The surface we are looking at belongs to a D-alanyl-D-alanine carboxypeptidase from the Bacillus cereus group. Several helices and their adjoining loops meet here, bringing together nonpolar side chains, glutamates and a stretch of exposed backbone. A nanobody covers this surface with its three binding loops, CDR1, CDR2 and CDR3.

Here is the target: MTKTFTATVVLQLAEENRLNLDDSIEKWLPGVIQGNGYDDKQITIRQLLNHTSGIAEYTRSKSFNLMDTKKSYRAEELVKMGISMPQNFAPGKSWSYSNTGYVLLGILIETVTGNSYAEEIENRIIEPLELSNTF

And here is the starting nanobody: QVQLVESGGGVVQPGRSLRLSCAASGFTSSYPNMGWYRQAPGKQRELVAYILGFGGLTRYADSVKGRFTISRDNSKNTMYLQMNSLKPEDTAVYYCARPIGDPDDVDYWGQGTQVTVSS

Structure prediction before any mutation:
Amino acid sequence: MTKTFTATVVLQLAEENRLNLDDSIEKWLPGVIQGNGYDDKQITIRQLLNHTSGIAEYTRSKSFNLMDTKKSYRAEELVKMGISMPQNFAPGKSWSYSNTGYVLLGILIETVTGNSYAEEIENRIIEPLELSNTF
Amino acid sequence: QVQLVESGGGVVQPGRSLRLSCAASGFTSSYPNMGWYRQAPGKQRELVAYILGFGGLTRYADSVKGRFTISRDNSKNTMYLQMNSLKPEDTAVYYCARPIGDPDDVDYWGQGTQVTVSS
């Protein structure tokens, strides 16, 4: 459900011409995806949306498994955990479900809009659906 | 409702220092990019320094590298520009701004603060 909301907002921003789905992640978040062979010029927003980026999955990181399950993680920590592992495949060459990619999309939404992720979800999705359902 | 308010400008002698502040309000993101730009008389506005919201990467114009330092205090929603070893050619109106992706693509500007470096 949450990934559907994230994808919807990214697609809305693309429709508004505030980003392009074929933009590289380097354009918007330079220096964030680096090391372990990653080339952030070759990873696109579209690839994050459709799980073809090849970015490794943070839930498989030893750091994630070693941390107390009661600890909340910041977005920076989750991204760092994912890119501490080699890419699963070259960007666009295969498919693998990636929570790390969707954390990056959430950060992208905040970068483009200047607003919190929660506020953008509320304003673009939750409020309109609640108004639609009151009749 | 986004507001960017610069302060700390003034008149100083060459070789001295100033610290500019930019108080930001109206952003709810933890990750707004921020930057300092300047416009000297008769010249186009140019990037001085910027800091990425996520990851904190900083970039500087070649003319200010080693003399100026950009920083931010997220707890106060305030960005700073420490300007050391000031030269007459640093004389300009300095603007706080939010670059979106490309530093030339800015969606919010402050009103500006004057910095004058003269003997």

Every structure here is computed, and every verdict rests on a prediction about the interface, with no affinity measured. Residues are numbered sequentially along each chain, without an antibody numbering scheme.

At the start, the binder's CDR1 runs along the target's E110, E119 and the loop from G114 to S116. CDR2 meets the region around target P30, A75 and I107, while CDR3 reaches target W28, T111 and V112. Each swap is made in the binder, and we compare each mutant with the working design, the best one so far.

## Mutant 1: F54E and L57Q

We begin with two swaps in CDR2. F54, whose ring lies against the target's V32, A75, E76, V79 and I107, becomes glutamate. L57, which rests on target P30, becomes glutamine.

This is a far poorer predicted binder, and we keep the starting design. The mutant cannot be placed reliably on the target. A negative charge in a mostly nonpolar patch, next to target E76, is a plausible cause, but we cannot separate the two swaps.

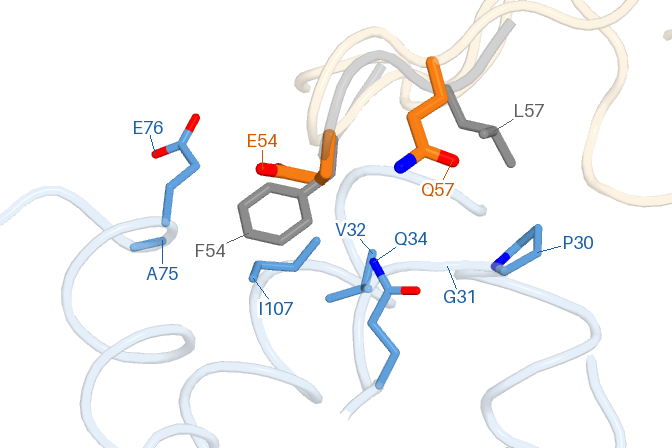
F54E and L57Q are overlaid on the earlier pose near target P30, V32, E76 and I107, with old side chains gray, new ones orange and target residues blue. These views use one predicted model apiece and draw its polar contacts as dashes; the text goes by what most predictions agree on, which may be fewer bonds.

## Mutant 2: I100L

In CDR3, I100 leans on the target's W28. Leucine has the same size but branches one carbon farther from the backbone.

The swap is expected to help, and it enters the working design. L100 itself only grazes target T111 through G114. Over in CDR1, Y31 gains contact with target A75, E76 and I107, while F27 leaves target G114 and S29 loses its hydrogen bonds to target E110 and G114. The benefit may come from the way the whole interface resettles.

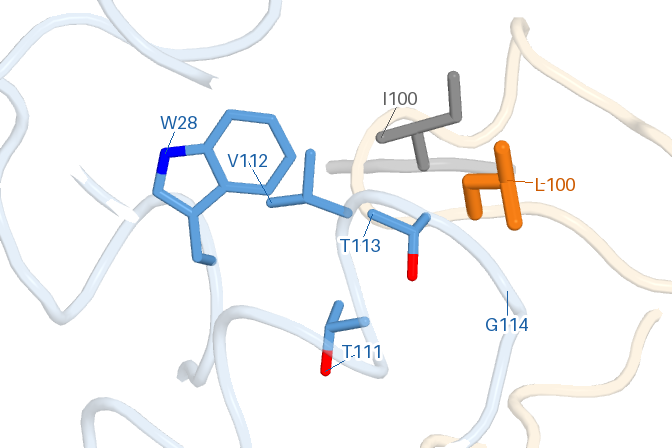
I100L is shown with target W28 and T111 through G114.

## Mutant 3: F54W

Now the binder's F54, seated among target V32, A75, E76, V79 and I107, becomes tryptophan, a larger aromatic residue.

We get a much poorer predicted binder, with no trustworthy model of the complex. The double ring is probably the wrong size or shape for this patch.

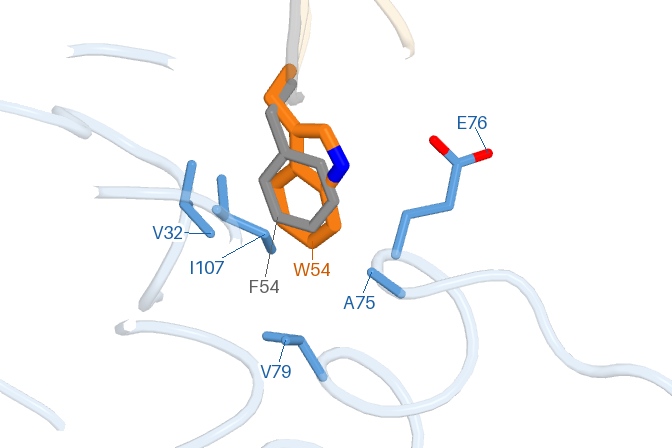
F54W appears among target V32, A75, E76, V79 and I107.

## Mutant 4: S29H

In the working design, S29 of CDR1 sits against the target's E110. Histidine replaces its small hydroxyl group with a polar ring.

This is expected to hurt badly. No clear binding arrangement emerges, so we can only infer that there is little room where CDR1 passes so close to the target.

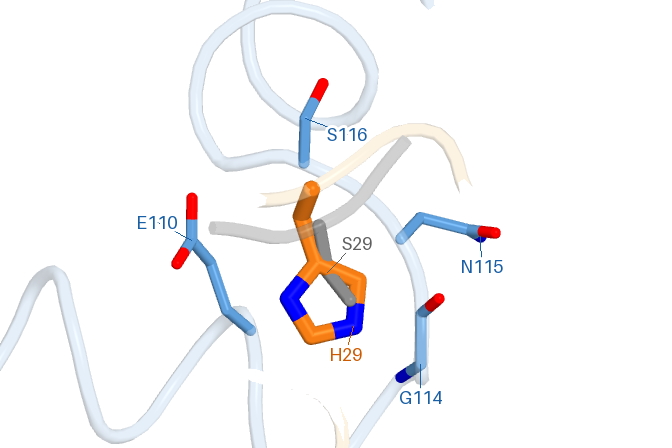
S29H is drawn beside target E110, G114, N115 and S116.

## Mutant 5: S30Y

Next door, the binder's S30 hydrogen bonds to target E110 through its backbone. Here it becomes tyrosine.

The mutant is a poorer predicted binder, so serine stays. The backbone bond survives, and binder Y31 even gains a hydrogen bond to target E76. These contacts do not explain the decline.

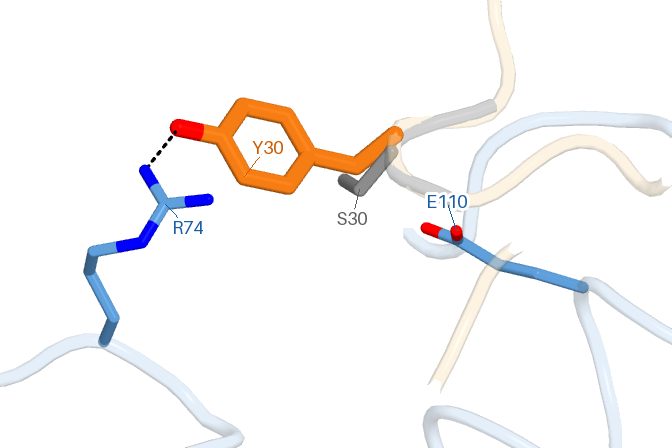
S30Y is shown with target R74 and E110.

## Mutant 6: S29Q and Y31K

Two CDR1 residues change together. S29, against target E110, becomes glutamine, and Y31, against target A75, E76 and I107, becomes lysine.

Together they are expected to hurt a great deal, and the nanobody's position becomes uncertain. Lysine might look attractive near glutamates, but it lacks tyrosine's flat face for covering nonpolar surface. Glutamine may also crowd position 29, and either swap could be responsible.

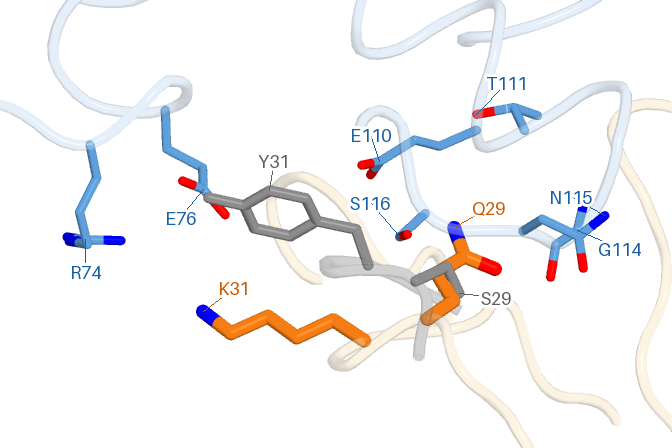
S29Q and Y31K appear near target R74, E76, E110, T111 and G114.

## Mutant 7: F54Y

Tyrosine adds just a hydroxyl to the binder's F54, the ring that touches target V32, A75, E76, V79 and I107.

That small addition makes a far poorer predicted binder, without a dependable fit to the target. A buried hydroxyl needs both space and a partner to replace the water it gives up, and this patch may not supply them.

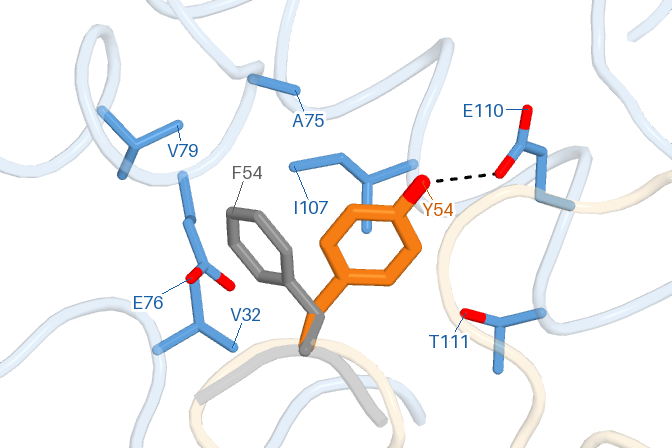
F54Y is drawn with nearby target residues, including V32, A75, V79, I107 and T111.

## Mutant 8: G53Y

The neighbouring CDR2 residue, G53, makes only glancing contact with target E76. Tyrosine puts a large ring where there was no side chain.

The swap is expected to hurt severely, and we have no reliable complex to inspect. The ring may collide with its surroundings, or the loop may need glycine's flexibility to present F54.

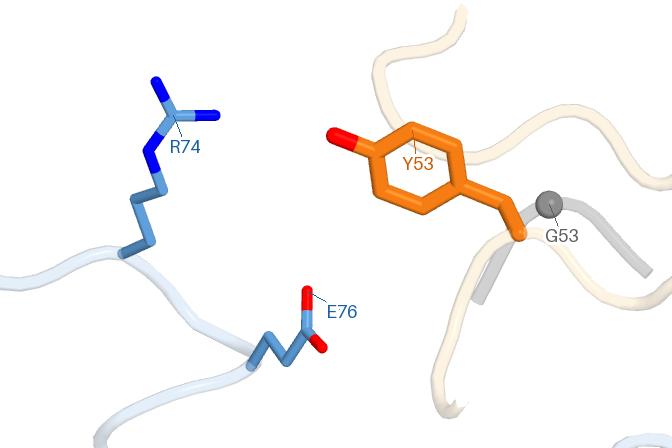
G53Y is shown beside target R74 and E76.

## Mutant 9: G101D

CDR3 has a glycine too. G101 brushes the target's W28 and T111, and here it becomes aspartate.

The result is a much poorer predicted binder whose placement is unresolved. Perhaps a side chain does not fit here, or the loop needs a bend that glycine makes easily. Burying a charge could add to the cost.

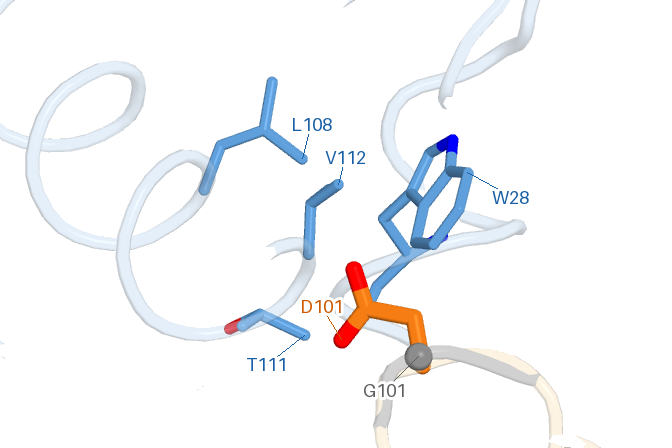
G101D is overlaid on the earlier pose near target W28, L108, T111 and V112.

## Mutant 10: M34L

M34, at the end of CDR1, has no consistent contact with the target. Leucine keeps the position nonpolar, with a branched and less flexible side chain.

This mutant is a better predicted binder, so the working design now carries I100L and M34L. L34 has no consistent target contact either. It might support the loop from within the nanobody, though the contacts offer no explanation.

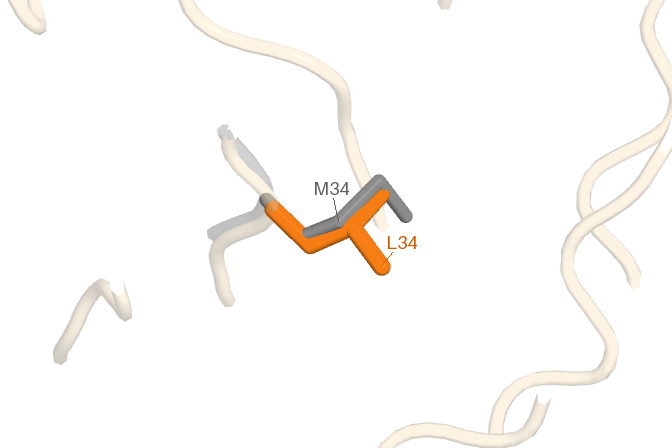
M34L is shown with no target residue close enough to draw.

## Mutant 11: R98L

In this working design, R98 of CDR3 lies against target G114 and hydrogen bonds to its backbone. It becomes leucine.

We expect this to hurt greatly. L98 has no lasting contact with the target, and CDR1 shifts. Binder S29 regains its hydrogen bonds to target E110 and G114, but binder S30 loses a hydrogen bond to E110, and binder T28 and Y31 lose their packing against target E119 and A75, respectively. Arginine's long reach and hydrogen bond donors probably help hold the nanobody in place, and leucine offers neither.

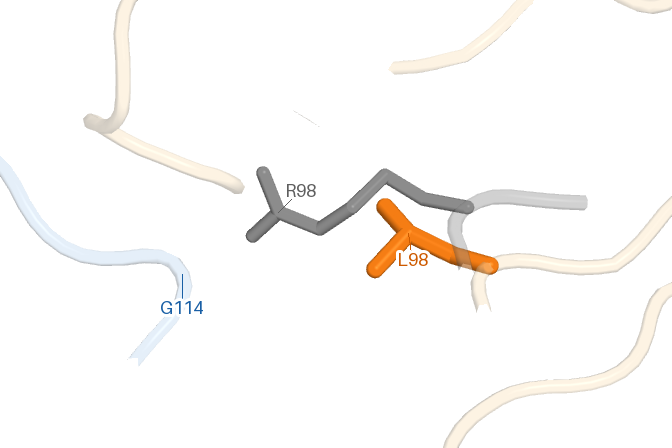
R98L appears with target G114.

## Mutant 12: S30A

The binder's S30 now hydrogen bonds to target E110 through both its backbone and its side chain. Alanine removes the hydroxyl.

That gives a poorer predicted binder. Only the backbone bond remains, so the missing side-chain bond is a likely cost in this version of the loop.

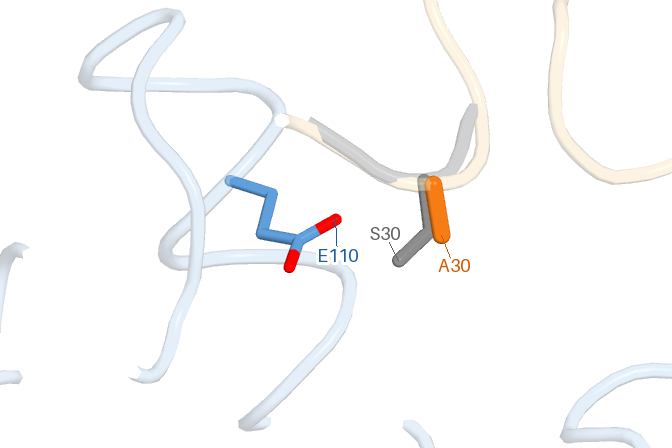
S30A is drawn next to target E110.

## Mutant 13: S30R and P32V

The same S30, bonded to target E110, now becomes arginine. Alongside it in CDR1, P32, which has no regular target contact, becomes valine.

The pair is expected to help, and both swaps join the working design. Binder V32 now touches target G114. Binder F27 returns to G114 as well, T28 gains a backbone hydrogen bond with it, and S29 bonds to target E110. There are costs: R30 gives up the bonds to E110 and sits near the like charge of target R74, while binder Y31 leaves target A75 and binder R98 leaves G114. Removing proline may let CDR1 settle more closely along the target, but neither swap is tested alone, so neither gets the credit.

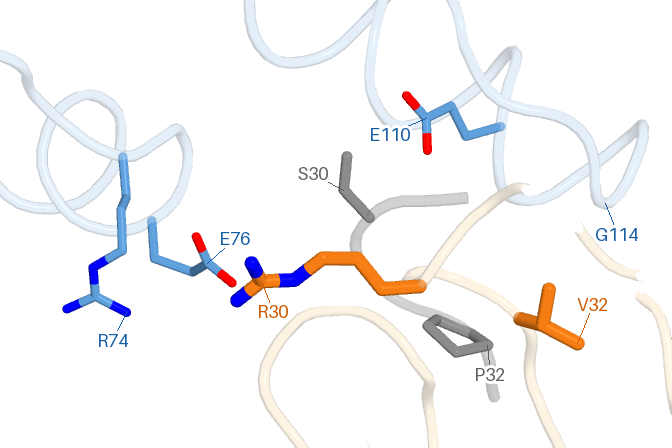
S30R and P32V are shown with target R74, E76, E110 and G114.

## Mutant 14: G101Y

Back in CDR3, G101 now skims the target's K27 and W28. Tyrosine brings an aromatic ring to that spot.

It is a far poorer predicted binder, and no convincing complex forms in the model. Aspartate and tyrosine have little in common, so their shared result suggests that glycine's small size or backbone freedom matters here.

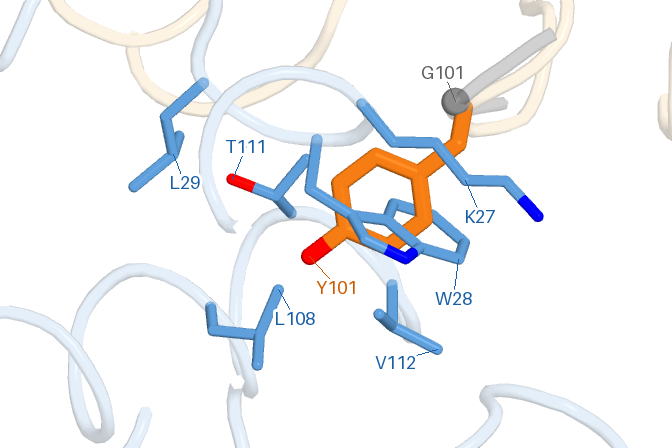
G101Y is overlaid on the earlier pose near target K27, W28, L29, T111 and V112.

## Mutant 15: Y31N and R98F

The binder's Y31 lies against target E76, I107 and E110, and hydrogen bonds to E76 through its side chain and to target T111 through its backbone. It becomes asparagine. Binder R98, now bonded to the backbone of target T111 and V112, becomes phenylalanine.

These swaps are expected to hurt heavily, leaving the binding geometry undetermined. Asparagine covers much less surface than tyrosine, and phenylalanine cannot donate arginine's hydrogen bonds. Both losses may contribute, although only position 98 has been changed on its own.

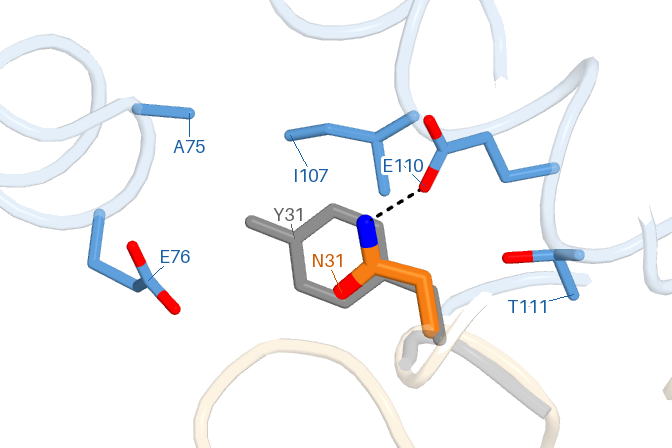
Y31N appears among target A75, E76, I107, E110 and T111.

## Mutant 16: T28L

T28 in CDR1 pairs its backbone with that of target G114, and also hydrogen bonds to target E119 and the backbone of target S116. It becomes leucine.

Here we have a much poorer predicted binder. L28 loses those bonds and keeps only a faint contact with G114, and binder F27 and S29 no longer rest on that glycine. Threonine's hydroxyl seems to fasten this part of CDR1 to the target loop.

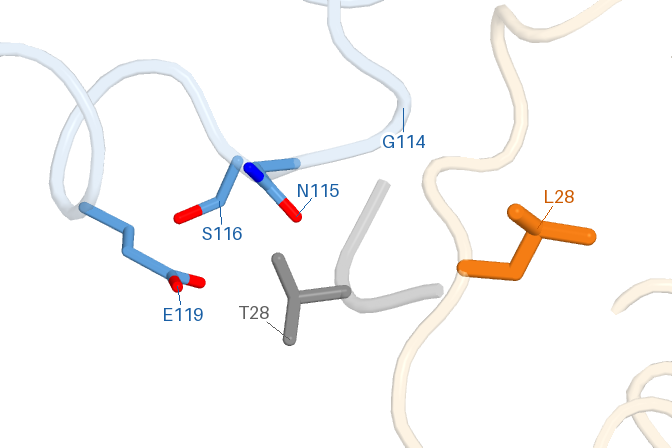
T28L is drawn with target G114, N115, S116 and E119.

## Mutant 17: S29E and F54T

The binder's S29 nestles against target E110, G114 and N115, with hydrogen bonds to E110 and the G114 backbone. It becomes glutamate. Binder F54, touching target L29, V32, A75, E76, V79 and I107, becomes threonine.

The combination is expected to hurt sharply, and we cannot say where the mutant sits. Glutamate could crowd or repel target E110, while threonine probably leaves much of the nonpolar patch uncovered. Their separate effects are unknown.

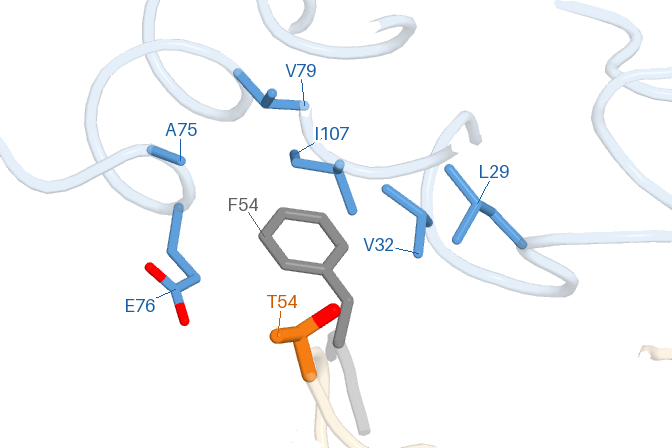
F54T is overlaid on the earlier pose among target L29, V32, A75, E76, V79 and I107.

## What this target asks of a binder

The best design overall carries S30R, P32V, M34L and I100L: QVQLVESGGGVVQPGRSLRLSCAASGFTSRYVNLGWYRQAPGKQRELVAYILGFGGLTRYADSVKGRFTISRDNSKNTMYLQMNSLKPEDTAVYYCARPLGDPDDVDYWGQGTQVTVSS

It is a far better predicted binder than the start, although confidence in its modelled interface is only moderate.

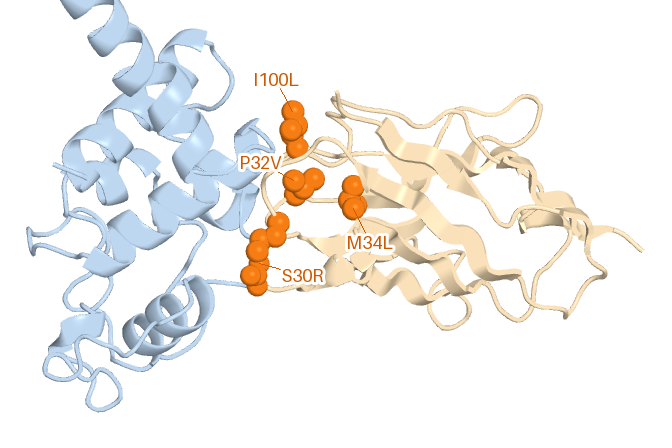
The final complex is shown with the target pale blue, the binder pale orange and the side chains that differ from the start as orange spheres.

So what do the predictions favor? On the mostly nonpolar patch around target V32, A75, V79 and I107, they favor phenylalanine at binder position 54, where even tyrosine and tryptophan fare badly. Along target E110 and the stretch from G114 to E119, they favor small hydrogen bonding residues, the binder's T28 and S29. Binder R98 supplies a long donor for the target's exposed backbone. Binder Y31 offers a ring to target I107 and a hydroxyl to target E76, though the evidence for it comes from paired swaps.

Around those positions, the predictions prefer leucine at binder 100, beside target W28, and leucine at binder 34, away from the contact surface. They also prefer the binder's R30 and V32 taken together, whereas alanine or tyrosine alone at 30 is expected to hurt.

What they disfavor in the binder is bulk at 29, nonpolar replacements for T28 or R98, and the side chains tried in place of G53 and G101. Those glycines hardly touch the target, yet the predictions strongly favor keeping both.